Target, the ferric uptake regulation protein: MNRTQKQKVELLCQQRGVRLTPQRLTVLELIVTHQGAISAYDLLEQLKQIEPQAKPPTIYRALDFLVTQGFVHKVESINSYISCCVIGEHAHFSQLFICRTCDDVVEFHDNDITKQLTKHAEQIGFSVENHIVETHGTCKTCLSNNKKN

Starting minibinder: SRFGVSAEEFARAMKEELPEMYEEFFMYFRPEEPDEDDEWHRRRLRRAIARGEEPRLAERFYRLAQWDELLRMFRLGYSEEEYQRFRRILRRR

Predicted complex (target, then binder):
């Protein structure tokens, strides 16, 4: 995680009155430096290399903090976590493309998709707090690897 | 994403069978818990137990974890003896 990103996270935690403990920061850095989505199991395995006494609640408490603060998203369909590309936004409306072959995840924010979901919700009286839209498919790399057909 | 064990049965069994693990699970599991360090939360939990209060397992923990992954996590994070005691608690349902 670069210095500017770290300073922004630290400032947001200070402004919100929450603590970015060394352990919370370490877990965030593990997620940020991992390519793609990472599971709680792999995070615990990696954290134990640094903190051998880490336990399952250690990871889930850190992840709960990071998700609540909007620094990390849980990708429910693959039970894994990614860093948020728009750190600092309170209302998170995100769209994800998830490759079913390699589990690569692309995050984007399309206001037209968000507006359409909100419009439909309003028509039936549903109050939207946030959303993450998960879309499954095959990434360009995996499509290229399938070309020998 | 389910075991047949209620949150209360799970909490009671862990308190009786795995007291050290029980403290790890319950010191942070209420959504409204103050943002304090582990030792503060552990002392708060111990005082509640001394007063005879039954702490409730926070459902938020289970929303983040899936049970199959949780079993793998327990085997990674605890001794084989602790893991086998945890497995026995789940079988009592």

All structures and effects here are computed rather than measured, and come from comparing modelled interfaces.

What does valine in place of the binder's Arg72, in helix 5, do to the starting design?

Result: Computed binding goes down. Arg72 rests against target Tyr41, and with valine the binder has no reliable placement, perhaps because valine is too short. The start remains the current lead.

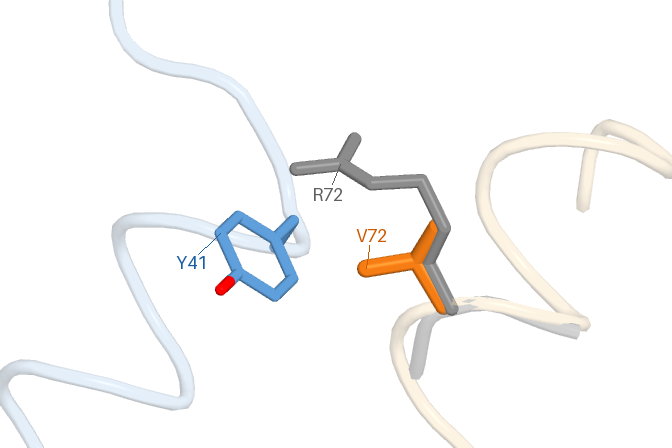
Valine in place of Arg72 near target Tyr41, with the old side chain gray, the new one orange and target residues blue. Dashes in these pictures mark polar contacts in a single prediction; a bond that most other predictions lack is treated as absent in the text.

How does the binder fare with alanine in place of Tyr28 (helix 2) and isoleucine in place of Phe74 (helix 5)?

Result: This variant is predicted to bind better and becomes the current lead. Ala28 keeps tyrosine's contact with target Arg61 and adds Pro57, while Ile74 only grazes target Pro56, where phenylalanine packed. Binder Glu24 and Glu32 gain salt bridges to target Lys55 and Arg24, which lose their respective bonds to binder Gly77 and Asp35. Smaller side chains may let the binder settle differently, but neither edit can be credited alone.

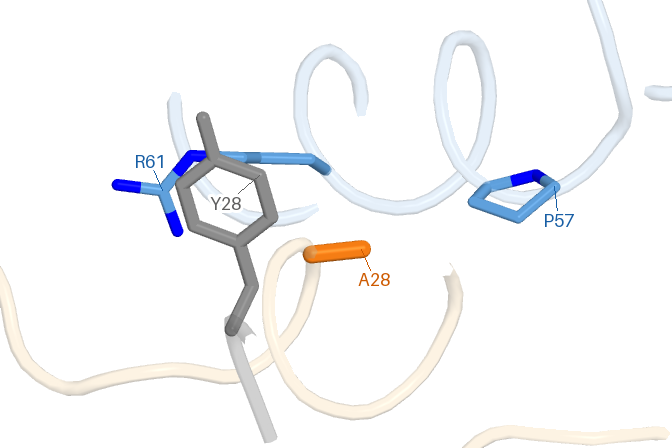
Alanine in place of Tyr28, with target Pro57 and Arg61.

What about tyrosine in place of Phe25, in the binder's helix 2?

Result: The edit is predicted to impair binding. Either ring meets target Pro57, but binder Met73 loses target Ile59, suggesting that the added hydroxyl disturbs the nearby nonpolar packing.

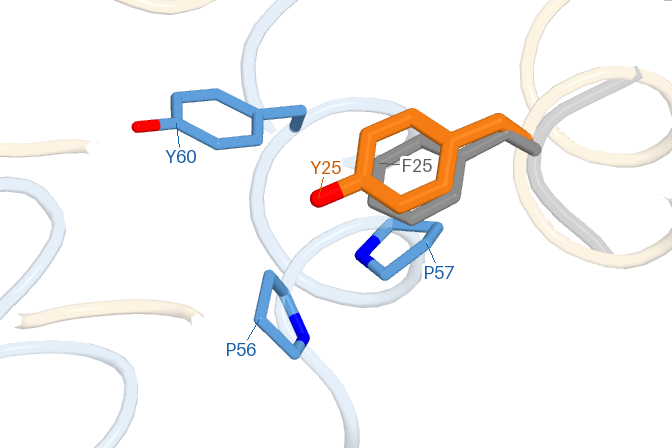
Tyrosine in place of Phe25, with target Pro56, Pro57 and Tyr60.

Does phenylalanine in place of Arg30, in a binder loop, matter?

Result: It is predicted to be tolerated, with little change, and is not kept. Neither side chain holds a steady target contact, and binder Ala28 loses target Pro57 at no apparent cost.

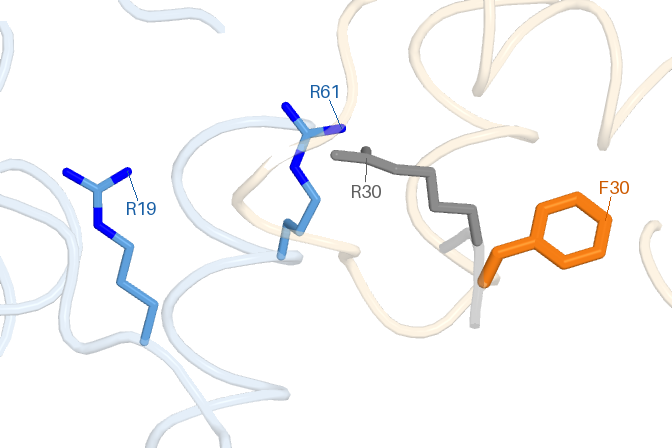
Phenylalanine in place of Arg30, with target Arg19 and Arg61.

What follows from phenylalanine in place of Met73, in the binder's helix 5?

Result: Computed binding drops sharply. Met73 nestles among target Ala40, Tyr41, Leu44, Pro56, Ile59 and Tyr60, whereas the variant cannot be placed with confidence. This largely hydrophobic pocket probably suits a flexible chain better than a rigid ring.

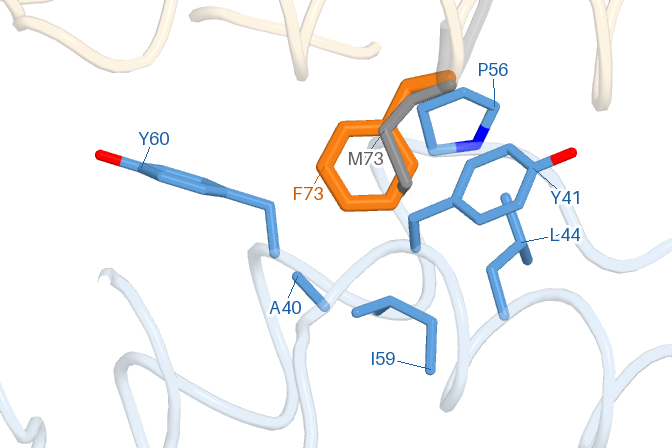
Phenylalanine in place of Met73, with target Ala40, Tyr41, Leu44, Pro56, Ile59 and Tyr60.

What is the effect of glutamate in place of Trp40, in the binder's helix 3?

Result: The edit is predicted to be advantageous and joins the current lead. Neither residue touches the target consistently, so the contacts do not explain the gain.

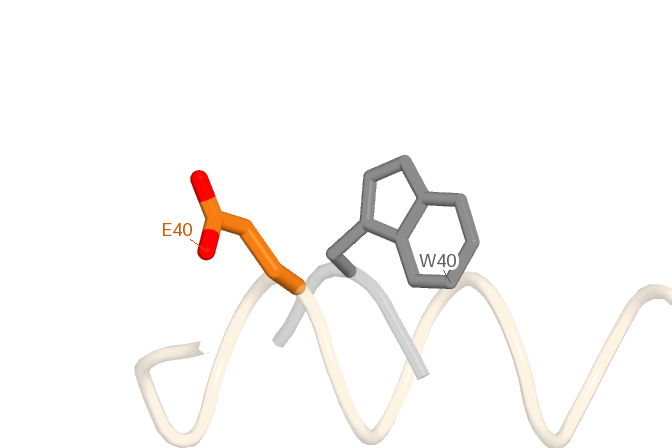
Glutamate in place of the binder's Trp40.

How do valine in place of Phe25 and tryptophan in place of Tyr78, a loop residue, affect the binder?

Result: The variant is predicted to bind far worse. In the current lead, Phe25 lies against target Pro56, Pro57 and Tyr60, and Tyr78 covers target Lys55 and the same prolines. With both changed, the binding arrangement becomes uncertain, and this variant alone cannot apportion the blame.

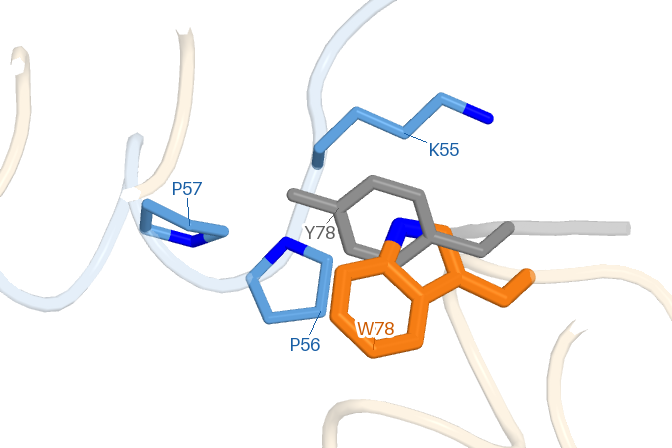
Tryptophan in place of Tyr78, with target Lys55, Pro56 and Pro57.

And tryptophan in place of the binder's Tyr78 by itself?

Result: Computed binding falls. Tryptophan still covers target Lys55, Pro56 and Pro57, but its bulk may shift the binder: Phe25 and Leu70 lose target Tyr60, and binder His41 loses a hydrogen bond to target Arg61. A new salt bridge from binder Asp37 to target Arg19 does not compensate. The steeper fall of the paired variant suggests that Val25 adds harm of its own.

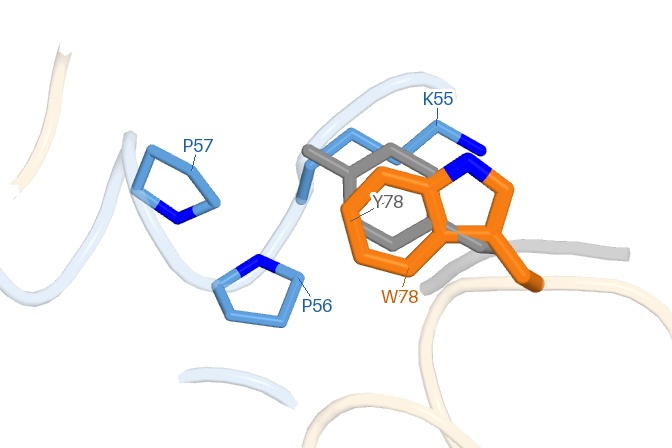
Tryptophan in place of Tyr78, beside target Lys55, Pro56 and Pro57.

What happens with glutamine in place of Trp67, in a binder loop?

Result: Computed binding goes up greatly, making this the current lead. Tryptophan has no lasting target contact, whereas the glutamine hydrogen-bonds to target Asn79, plausibly because amides make good partners. Binder Glu69 also gains a hydrogen bond to the backbone of target Tyr41, although binder His41 loses its bond to target Arg61.

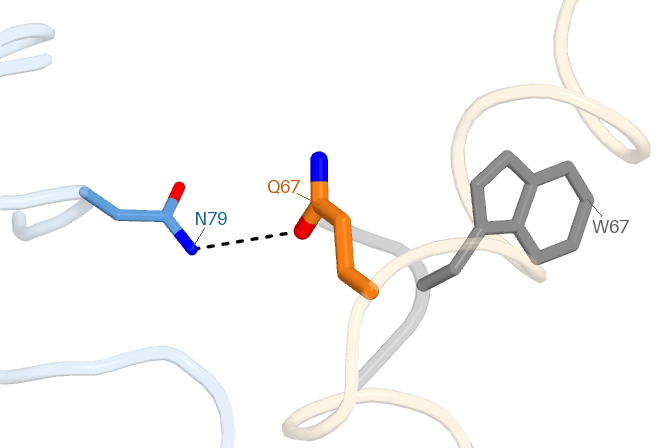
Glutamine in place of Trp67, with target Asn79.

What do methionine in place of Arg72 and phenylalanine in place of Gly77 do in the binder's helix 5?

Result: Together they are predicted to be very damaging. Met72 stays against target Tyr41. Gly77 only brushes the target, while Phe77 presses on target Tyr41, Leu44, Lys48 and Pro56. However, binder Met73 loses target Ala40 and Ile59, and binder Glu24 loses its salt bridge to target Lys55. The ring may prop the helix away from the pocket, though neither edit is isolated.

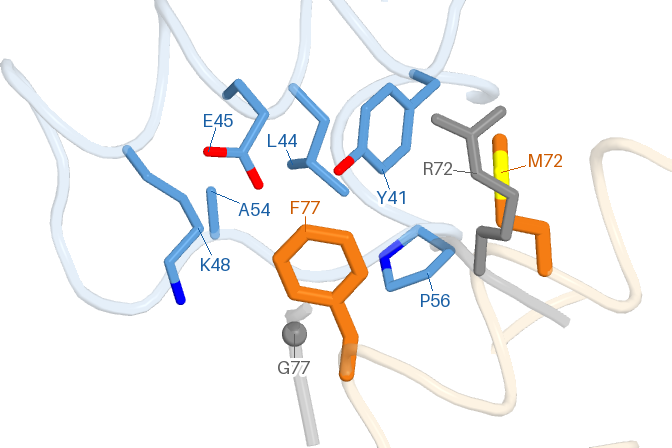
Phenylalanine in place of Gly77 and methionine in place of Arg72, with target residues including Tyr41, Leu44, Lys48 and Pro56.

How does tyrosine in place of the binder's Gln67 compare?

Result: It is predicted to bind much worse. The hydrogen bond to target Asn79 disappears, as does the one from binder Glu69 to the backbone of target Tyr41. Like tryptophan, tyrosine finds no steady partner, so aromatic rings seem ill suited here.

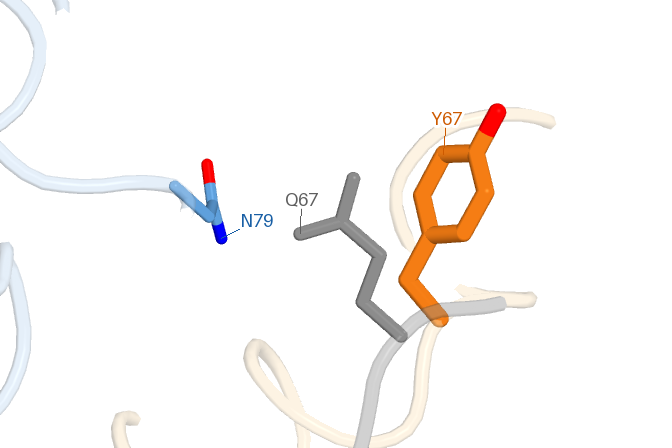
Tyrosine in place of Gln67, with target Asn79.

What comes of leucine in place of the binder's Phe25?

Result: Computed binding goes down steeply. Leucine keeps target Pro57 but loses Pro56 and Tyr60. Binder Arg60, Leu64 and Gln67 also let go of target Asp64, Tyr60 and Asn79 respectively, while binder Glu32 gains packing against target Arg61. Taken with tyrosine and valine, this suggests a need for a broad, wholly nonpolar ring.

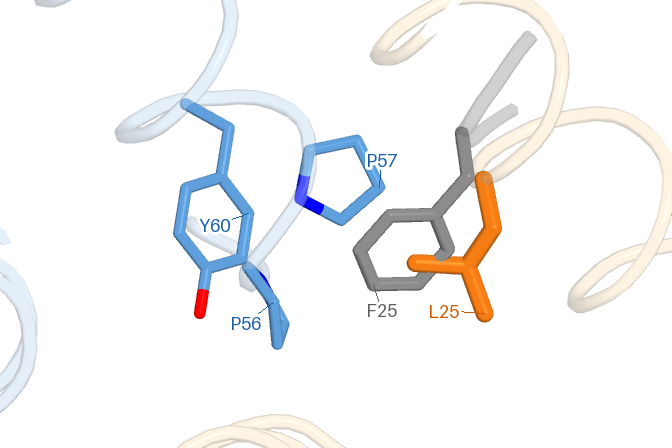
Leucine in place of Phe25, with target Pro56, Pro57 and Tyr60.

What if the binder's helix 5 has methionine in place of Glu69?

Result: This is predicted to impair binding severely. Glu69 lies against target Tyr41 and hydrogen-bonds to its backbone and to target Asn79. Methionine lacks the carboxylate for those bonds, which may be why no dependable complex emerges.

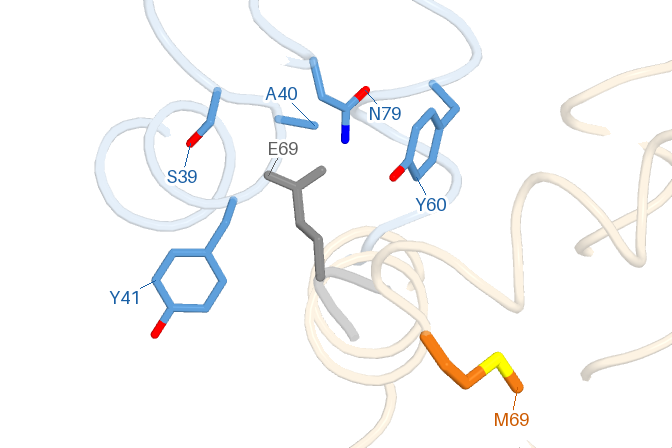
Methionine in place of Glu69, overlaid on the earlier design's pose, with target Ser39, Ala40, Tyr41, Tyr60 and Asn79.

How does the binder respond to methionine in place of Arg72 with tyrosine in place of Ile74?

Result: It is predicted to bind far worse. In the current lead, Arg72 leans on target Tyr41 and Ile74 just reaches target Pro56. The variant's position is too uncertain to read contacts from, and either edit could be responsible.

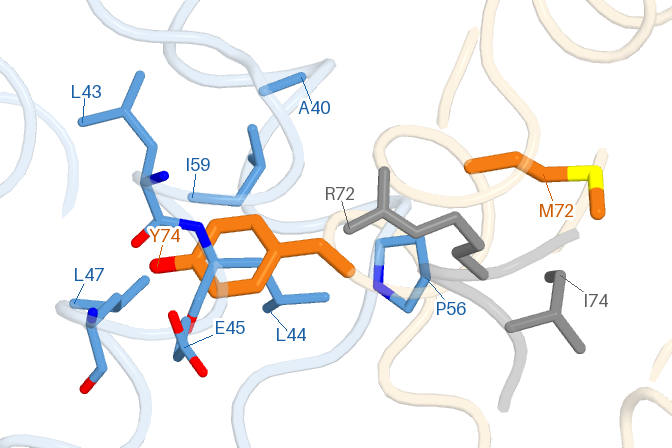
Tyrosine in place of Ile74 and methionine in place of Arg72, overlaid on the earlier design's pose, with target residues including Leu44, Pro56 and Ile59.

What about methionine in place of Leu70 and isoleucine in place of Leu76, both in the binder's helix 5?

Result: Computed binding is about level, and the current lead stands. Met70 keeps the contact with target Tyr60. Ile76 retains target Tyr41, Leu44 and Glu45, and trades packing against target Lys48 for a hydrogen bond from its own backbone. Binder Glu69 adds a hydrogen bond to target Ser39. Similarly sized hydrophobic residues appear acceptable, at least as a pair.

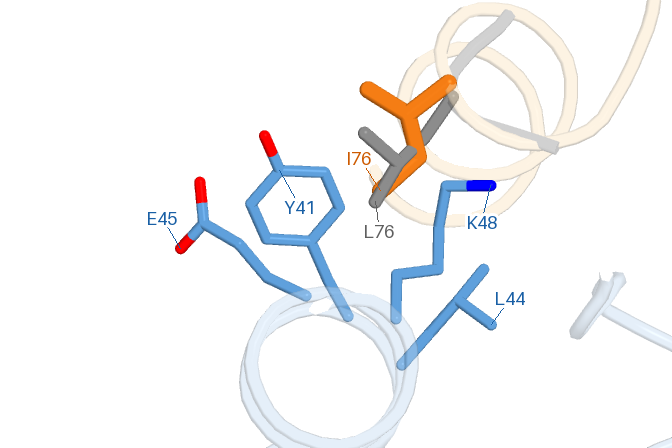
Isoleucine in place of Leu76, with target Tyr41, Leu44, Glu45 and Lys48.

What does tryptophan in place of the binder's Arg72 do?

Result: The edit is predicted to be highly damaging. Tryptophan still meets target Tyr41, but binder Glu24 and Gln67 lose their bonds to target Lys55 and Asn79. Touching the tyrosine seems insufficient, and arginine's reach or charge may matter.

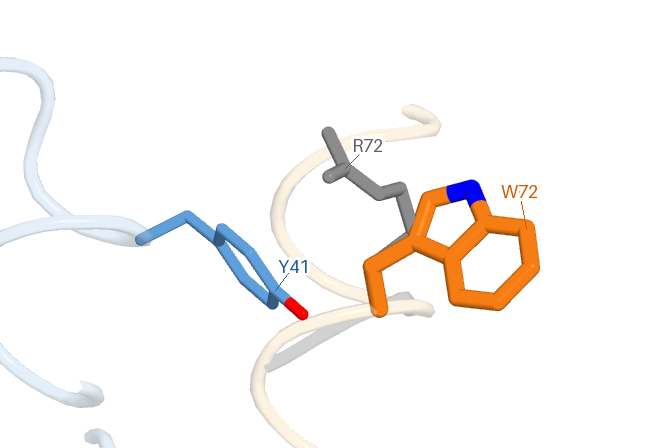
Tryptophan in place of Arg72, with target Tyr41.

How does phenylalanine in place of the binder's Glu69 fare?

Result: Computed binding falls a long way, and the model finds no convincing placement. Like methionine, phenylalanine cannot reproduce glutamate's hydrogen bonds to target Tyr41 and Asn79, a likely cause of both losses.

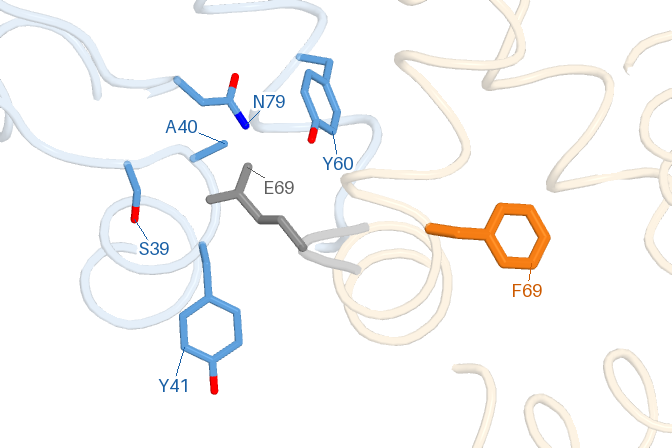
Phenylalanine in place of Glu69, overlaid on the earlier design's pose, with target Ser39, Ala40, Tyr41, Tyr60 and Asn79.

The best design overall carries alanine in place of Tyr28, glutamate in place of Trp40, glutamine in place of Trp67 and isoleucine in place of Phe74. It is predicted to bind far better than the start, with a confidently modelled interface.

Its sequence: SRFGVSAEEFARAMKEELPEMYEEFFMAFRPEEPDEDDEEHRRRLRRAIARGEEPRLAERFYRLAQQDELLRMIRLGYSEEEYQRFRRILRRR

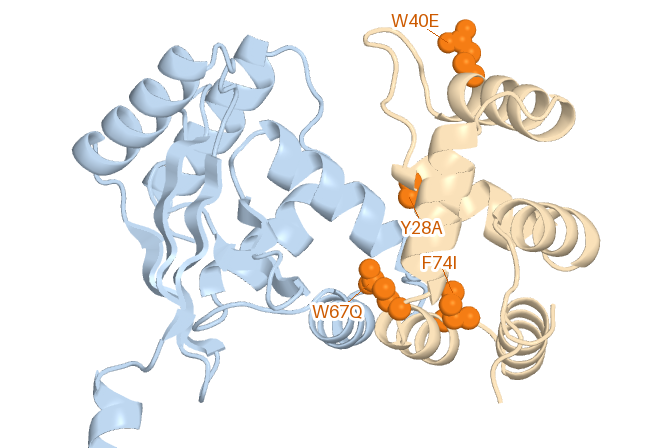
The final complex, with the target pale blue, the binder pale orange and side chains that differ from the start as orange spheres.

Against this target, the predictions favor a closely fitted hydrophobic center. Binder Met73 fills the pocket around target Leu44 and Ile59, Phe25 spans target Pro56, Pro57 and Tyr60, and Tyr78 covers target Lys55 and the prolines. Medium hydrophobic side chains suit binder positions 70 and 76. Around this center the predictions favor polar residues: binder Gln67 and Glu69 bonding to target Asn79, binder Arg72 against target Tyr41, and acidic side chains facing target Arg24, Lys55 and Arg61.

They also favor the smaller binder pair Ala28 and Ile74 and, for unclear reasons, Glu40. In the binder, they argue against aromatic rings at 67, 72 and 73, nonpolar replacements at 69, valine at 72, tryptophan at 78, and either a smaller side chain or an added hydroxyl at 25.